# Fitting a minibinder to a helix of DnaK

An isoleucine stands out on one helix of our target, a greasy side chain among arginines and glutamines, with a glycine leaving open space one turn away. The target is a bacterial protein annotated as the molecular chaperone DnaK, and the binder has 78 residues. Every structure and every effect on binding described here is computed, not measured.

Target sequence: MADDLTDAQHDALADKLHALEAALEAQLGSATGDGRPVALDTAFGRVSRVDAIQQQQMVKATRHRAQGRLIQVRAALDRVAAGDYGDCARCGDPIGFGRLDARPETPLCVGCQGEAEARRR

Starting binder: SYEDAIEALEEEVRKGHVKVSEELLERFRERLKDPEFQAEFDRVVEEGKDEYGLSEREAQVYGAPVMLDKIEEEEAAQ

Predicted starting complex, target first:
Amino acid sequence: MADDLTDAQHDALADKLHALEAALEAQLGSATGDGRPVALDTAFGRVSRVDAIQQQQMVKATRHRAQGRLIQVRAALDRVAAGDYGDCARCGDPIGFGRLDARPETPLCVGCQGEAEARRR
Amino acid sequence: SYEDAIEALEEEVRKGHVKVSEELLERFRERLKDPEFQAEFDRVVEEGKDEYGLSEREAQVYGAPVMLDKIEEEEAAQ
Repeated sequence: MADDLTDAQHDALADKLHALEAALEAQLGSATGDGRPVALDTAFGRVSRVDAIQQQQMVKATRHRAQGRLIQVRAALDRVAAGDYGDCARCGDPIGFGRLDARPETPLCVGCQGEAEARRR
Repeated sequence: SYEDAIEALEEEVRKGHVKVSEELLERFRERLKDPEFQAEFDRVVEEGKDEYGLSEREAQVYGAPVMLDKIEEEEAAQ
């Protein structure tokens, strides 16, 4: 059974959220680095077009995952500022310190997260 | 609505959370008139809801930068 956060837990989670925000912003801000792989001097002297395309898709997926986490973090920080942090955004029940300690940016309790995942095909 | 998505993105720019040039914002606004672009944006918004548990508005804020990357990729491929 999930309990409300203590003041100390709340403040610790808010600190984690701020640190996570900064880390994700830095990760996304460095996306303007060399975007292209350096040409590889291999024994054959060429790089497959398929390998280059696959590498670009992985970079995009990683960037999009970081973007999604950043949105969650900012939404969580908005809830901290409004005095609503710690409650499931869908049902209003407490999320619980254990879950928030692992993922302070999560907006949903276990039950509502499970329902959202069940809608995925 | 797409108007709501544009307003959400503009709010995030005003907050300093997203760095988007006025030019790119205008391109986003124009591209949202194209049904194929709309359909792709809708898919990304649903991804935000399904993968990250986001509300509709939060998922629009997630989806807008993804679509901006798409616009820039397409223009770079010209």

The isoleucine is the target's I71, and the glycine is G68. The binder meets them with its third and fourth helices and the loop between. Each step makes one or more replacements in the best design so far and is judged against that design.

## Around the target's I71

Step 1 is V61L, at a valine in the binder's helix 4 that rests against the target's I71. Predicted affinity is lower, and the valine stays. The leucine variant has no reliable pose to inspect, but this spot may be too snug for an extra carbon.

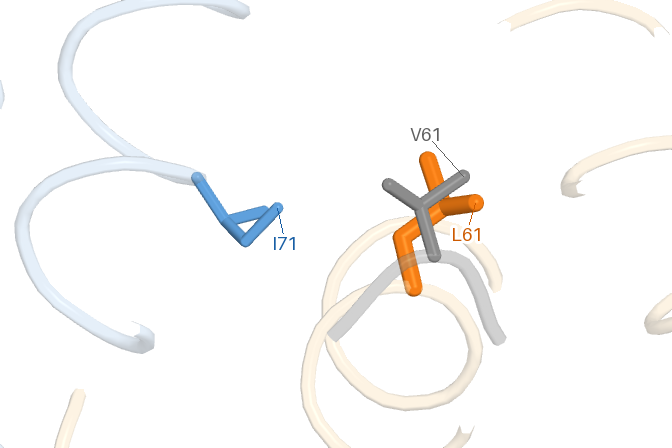
V61L beside the target's I71, with the old side chain in gray, the new one in orange and target residues in blue. Each close-up shows one of several predicted models, with close polar atoms joined by dashes; the text goes by what most predictions agree on, which may be fewer bonds.

Step 2, L54F, changes a binder loop leucine that lies against the target's I71 and Q72. The modelled interaction gets stronger, and F54 is carried forward. The ring keeps those contacts and also reaches G68. Glycine has no side chain, so a flat ring can probably settle close to the helix backbone there.

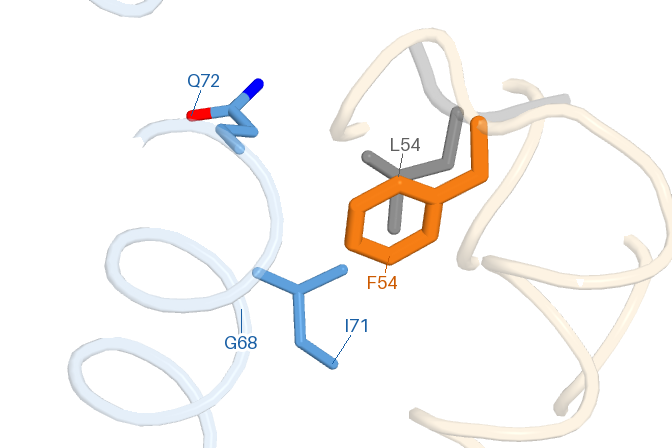
L54F with the target's G68, I71 and Q72.

## Along the binder's helix 4 and its loop

In step 3, D69Q replaces a binder aspartate that forms a salt bridge with the target's R63 and a hydrogen bond with H64. Predicted affinity is much lower, and D69 stays. No dependable pose emerges. Glutamine can still form hydrogen bonds, but it is longer and neutral, so the missing charge opposite R63 is a likely cause.

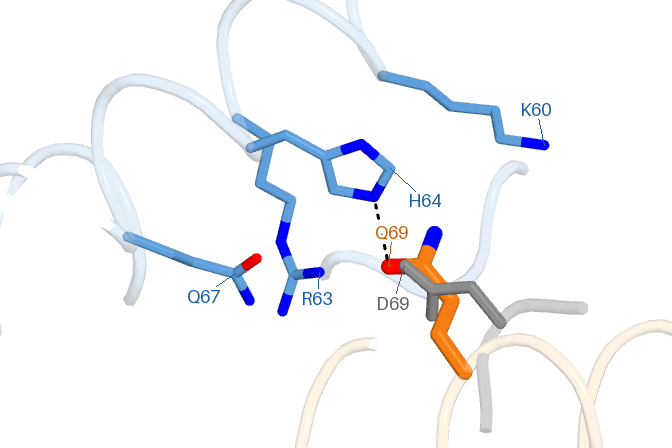
D69Q near the target's K60, R63, H64 and Q67.

Step 4 tries Y62S, where the binder's tyrosine covers the target's G68 and I71. The modelled interaction gets far weaker, so the replacement is dropped. The variant cannot be placed with confidence; presumably serine is too small to cover the same surface.

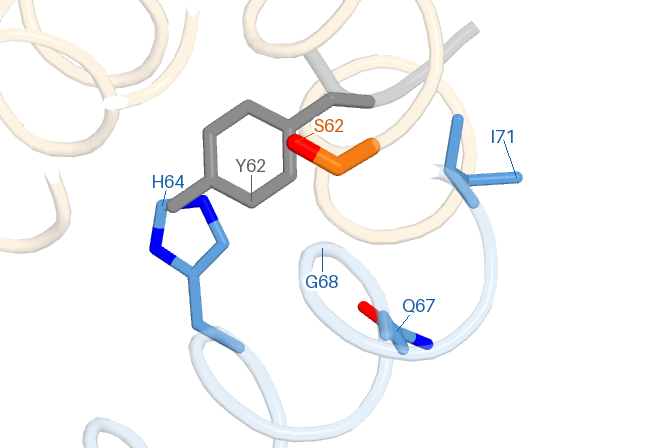
Y62S facing the target's H64, Q67, G68 and I71.

Step 5 makes F54Q, at the binder ring lying over the target's G68, I71 and Q72. Predicted affinity falls a long way, and F54 remains. The pose is again uncertain, but a flexible, polar amide seems a poor substitute for a nonpolar ring on this patch.

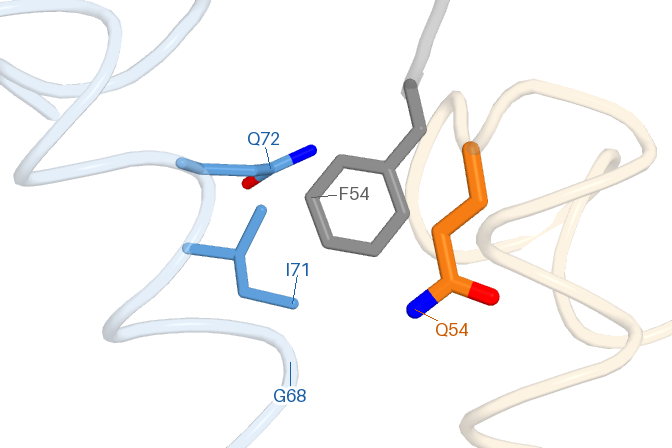
F54Q with the target's G68, I71 and Q72.

Step 6 is P65A, at a proline within the binder's helix 4 that has no consistent contact with the target. Predicted affinity is higher, and A65 joins the best design so far.

The alanine only grazes the target's Q67, but contacts change elsewhere. The binder's D69 trades its hydrogen bond to H64 for one to Q67 and now presses against R63, while the binder's H17 gains a backbone hydrogen bond to the target's R74. Proline lacks the backbone NH that a helix uses for hydrogen bonding, so alanine may let this helix sit more comfortably.

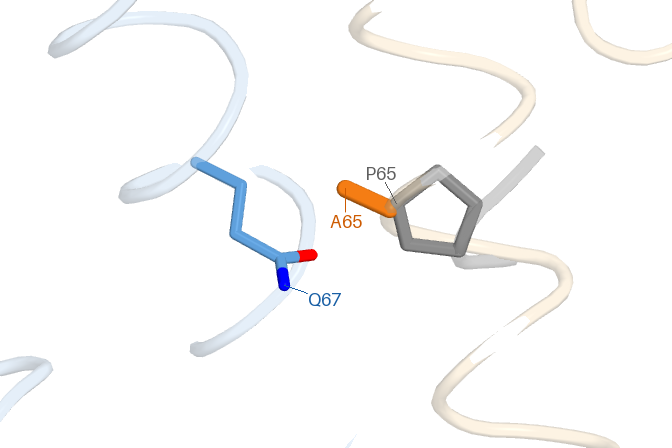
P65A next to the target's Q67.

Step 7, E58Y, alters a helix 4 glutamate of the binder that leans on the target's I71. The modelled interaction becomes much weaker, and E58 is retained. The tyrosine still touches I71, reaches A75 and D78, and forms a hydrogen bond with D78. However, the pose shifts and the binder's D69 no longer nestles against R63. The new contacts seem to come at the expense of the overall fit.

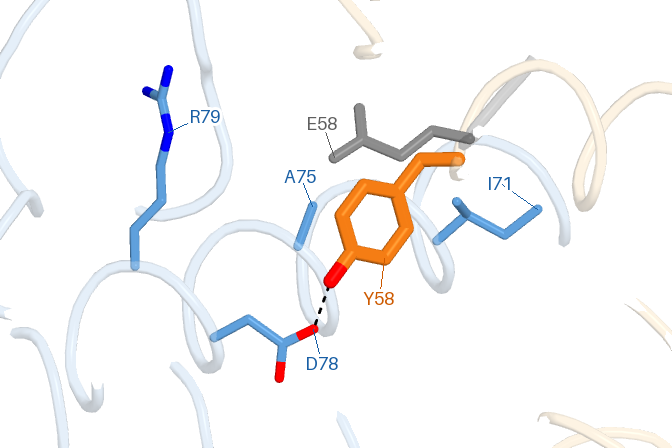
E58Y with the target's I71, A75, D78 and R79.

Step 8, F54Y, adds a hydroxyl to the binder ring that covers the target's G68, I71 and Q72. Predicted affinity is far lower, so phenylalanine stays. There is no trustworthy pose, though the hydroxyl may lack room or a hydrogen-bonding partner. Like glutamine, tyrosine brings polarity to a position that appears to prefer none.

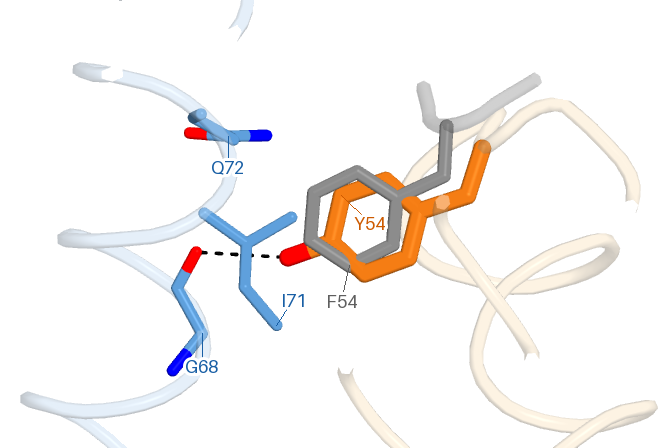
F54Y with the target's G68, I71 and Q72.

## The binder's outer surface

Step 9 combines E3D+E75M, in the binder's helices 1 and 4, where neither glutamate has a lasting target contact. The modelled interaction weakens sharply, and the pair is discarded. Neither new residue engages the target, so contacts do not explain the loss, and this step alone cannot assign it to either replacement.

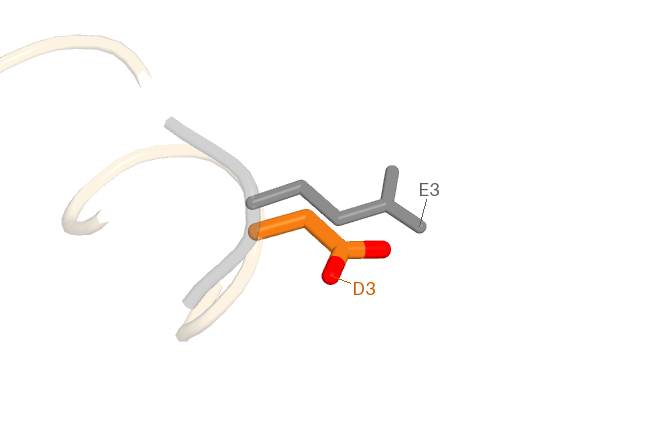
E3D, with no target residue near enough to draw.

## The target's R120 and central helix

Step 10 is E51A. This glutamate in the binder's helix 3 lies against the target's R120 and forms a salt bridge with it. Predicted affinity drops steeply, and E51 stays. Alanine merely brushes Q113 and R120, which suggests that the glutamate's charge and reach both matter here.

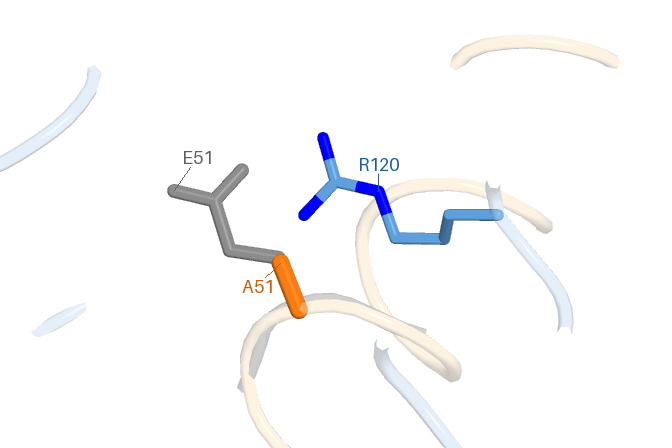
E51A opposite the target's R120.

Step 11, Y62F, takes the hydroxyl off the binder tyrosine that sits on the target's G68 and I71. Predicted affinity is much lower, and Y62 is kept. Phenylalanine still meets both residues and Q67 as well, so the contacts offer no explanation. Taken with Y62S, the result suggests that neither a ring nor a hydroxyl is enough alone.

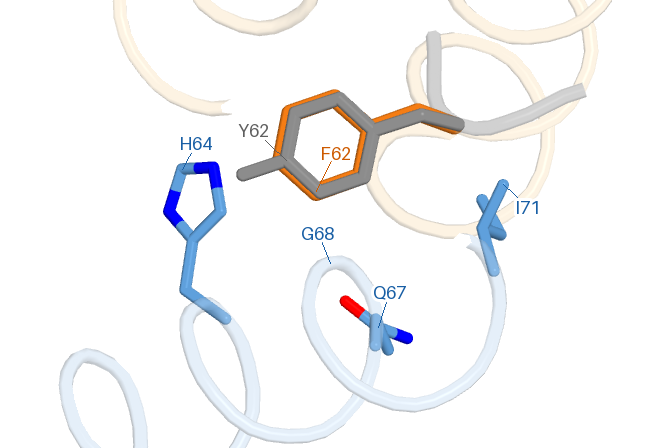
Y62F facing the target's H64, Q67, G68 and I71.

In step 12, D50S changes a helix 3 aspartate of the binder that rests on the target's R120. The modelled interaction gets weaker, so D50 remains. Serine keeps the R120 contact and adds a backbone hydrogen bond to the target's Q113. That may not make up for losing a negative charge near an arginine.

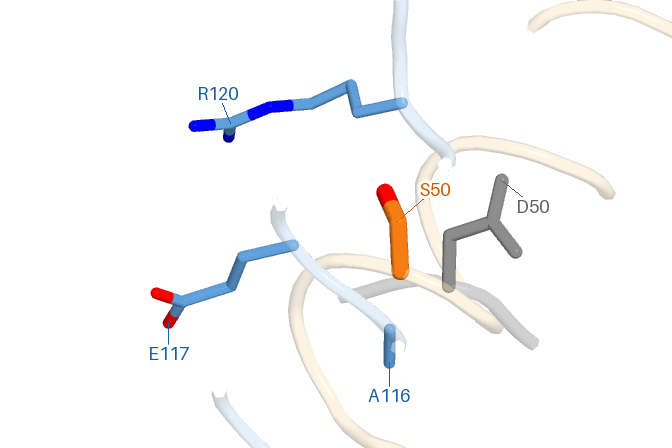
D50S near the target's A116, E117 and R120.

Step 13 pairs K49R+V61I. The binder's K49, in helix 3, just skims the target's R90, while V61 sits against I71. Predicted affinity is far lower, and neither replacement is kept. R49 has no persistent target contact, and I61 still meets I71. Crowding at position 61 would fit the V61L result, but the arginine could also be responsible.

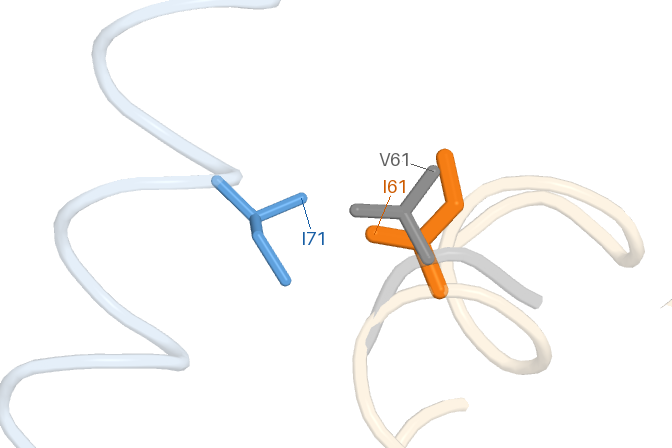
V61I beside the target's I71.

Step 14 tries Y52Q. This tyrosine in the binder's helix 3 lies over the target's G68 and Q72, with a backbone hydrogen bond to Q72. The modelled interaction gets much weaker, and Y52 stays. The variant has no convincing pose. Glutamine probably cannot replace the broad face that a ring presents to the glycine.

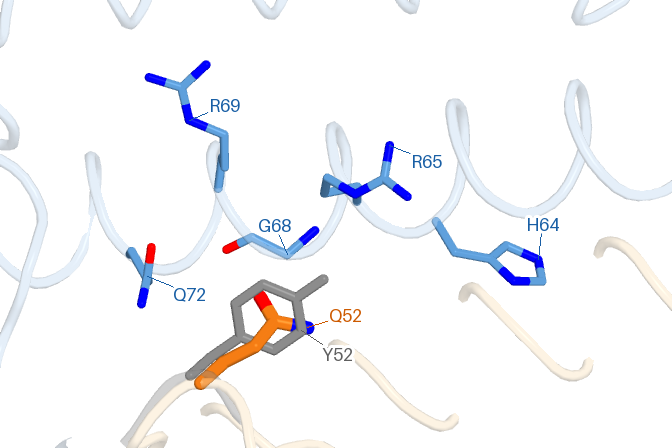
Y52Q laid onto the earlier design's pose, with the target's H64, R65, G68, R69 and Q72.

## The binder's framework and its contact with Q72

Step 15 makes E47D+A59G, in the binder's helices 3 and 4, at residues with no regular target contact. Predicted affinity is higher, and both replacements are carried forward. The new residues also stay clear of the target, so contacts do not account for the gain. The smaller side chains might adjust how the helices fit together, but neither can be credited separately.

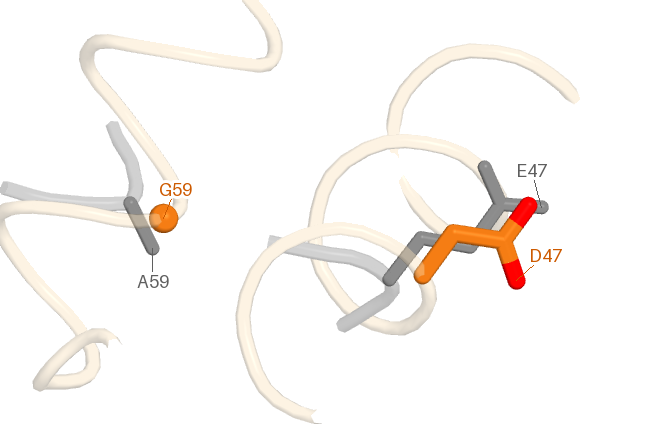
E47D+A59G, with no target residue close enough to show.

Step 16 applies Y52Q to this updated binder, whose tyrosine still covers the target's G68 and Q72 and keeps the backbone hydrogen bond to Q72. Predicted affinity is again far lower, and the tyrosine is retained. Once more the pose is unresolved. The same result in two backgrounds supports the idea that the ring matters.

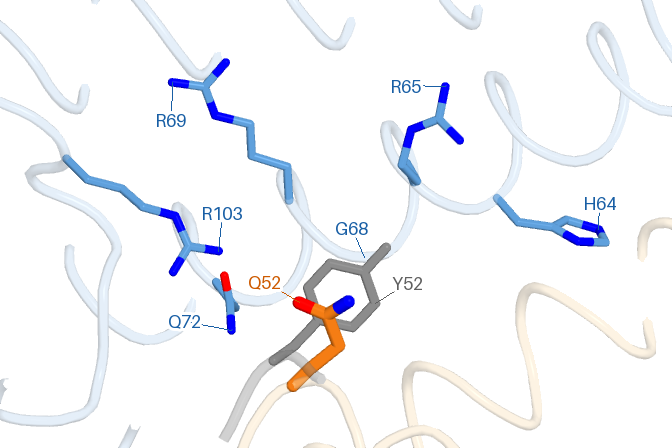
Y52Q near the target's H64, R65, G68, R69, Q72 and R103.

Step 17 is E3D by itself, at the helix 1 glutamate that sits apart from the target. The modelled interaction is essentially unchanged, and E3 stays. Aspartate keeps the charge and likewise makes no stable contact. This points toward E75M as the source of the loss in step 9, although the binder has changed since then.

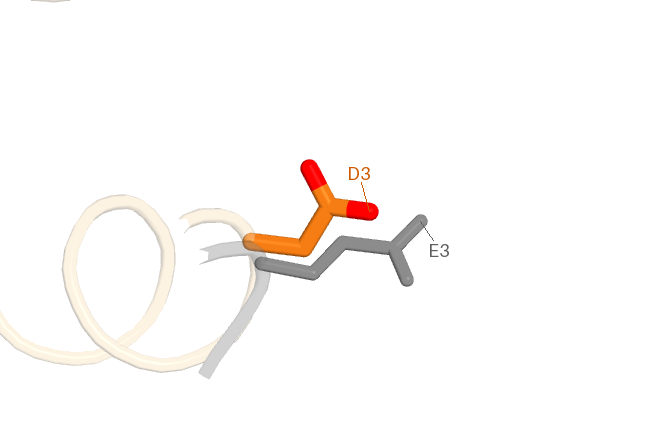
E3D, with no target residue within drawing range.

Step 18, R27A, trims an arginine in the binder's helix 2 that has no sustained target contact. Predicted affinity is about the same, so the replacement is not adopted. Alanine does not engage the target either, and this side chain seems to contribute little.

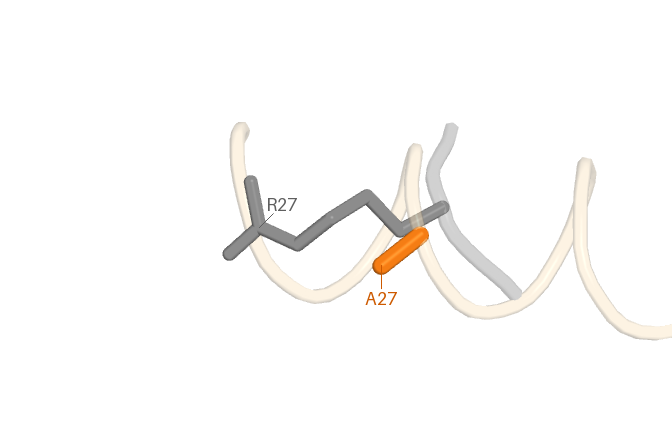
R27A, with no target residue nearby to draw.

## What this target wants

The best design overall comes from step 15 and carries E47D+L54F+A59G+P65A. Its predicted affinity is much higher than that of the starting binder, and its interface is modelled with confidence.

Final binder: SYEDAIEALEEEVRKGHVKVSEELLERFRERLKDPEFQAEFDRVVEDGKDEYGFSEREGQVYGAAVMLDKIEEEEAAQ

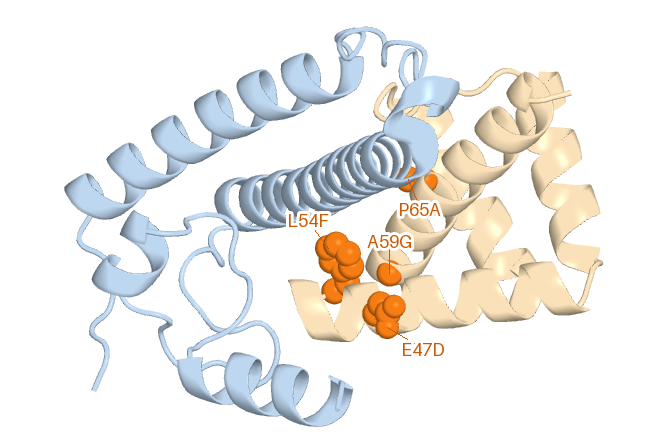
The final complex, with the target in pale blue, the binder in pale orange and side chains that differ from the start as orange spheres.

The predictions favor aromatic rings over the target's G68, I71 and Q72: tyrosine at binder positions 52 and 62, and phenylalanine at 54. Beside I71, they favor a compact valine at 61 and glutamate over tyrosine at 58. Within helix 4, alanine is preferred to proline at 65.

Around that center, they favor acidic binder residues facing the target's positive charges. D69 pairs with R63 and forms a hydrogen bond with Q67, while D50 lies against R120. E51 is also worth keeping, although its salt bridge to R120 is not among the final model's steady contacts. The binder's E73 pairs with K60, V66 meets H64 and H17 holds R74, but these positions were never varied.

The predictions argue against neutralizing D50, E51 or D69, swapping tyrosine and phenylalanine at 54 or 62, replacing the rings with smaller polar side chains, and adding bulk at 58 or 61.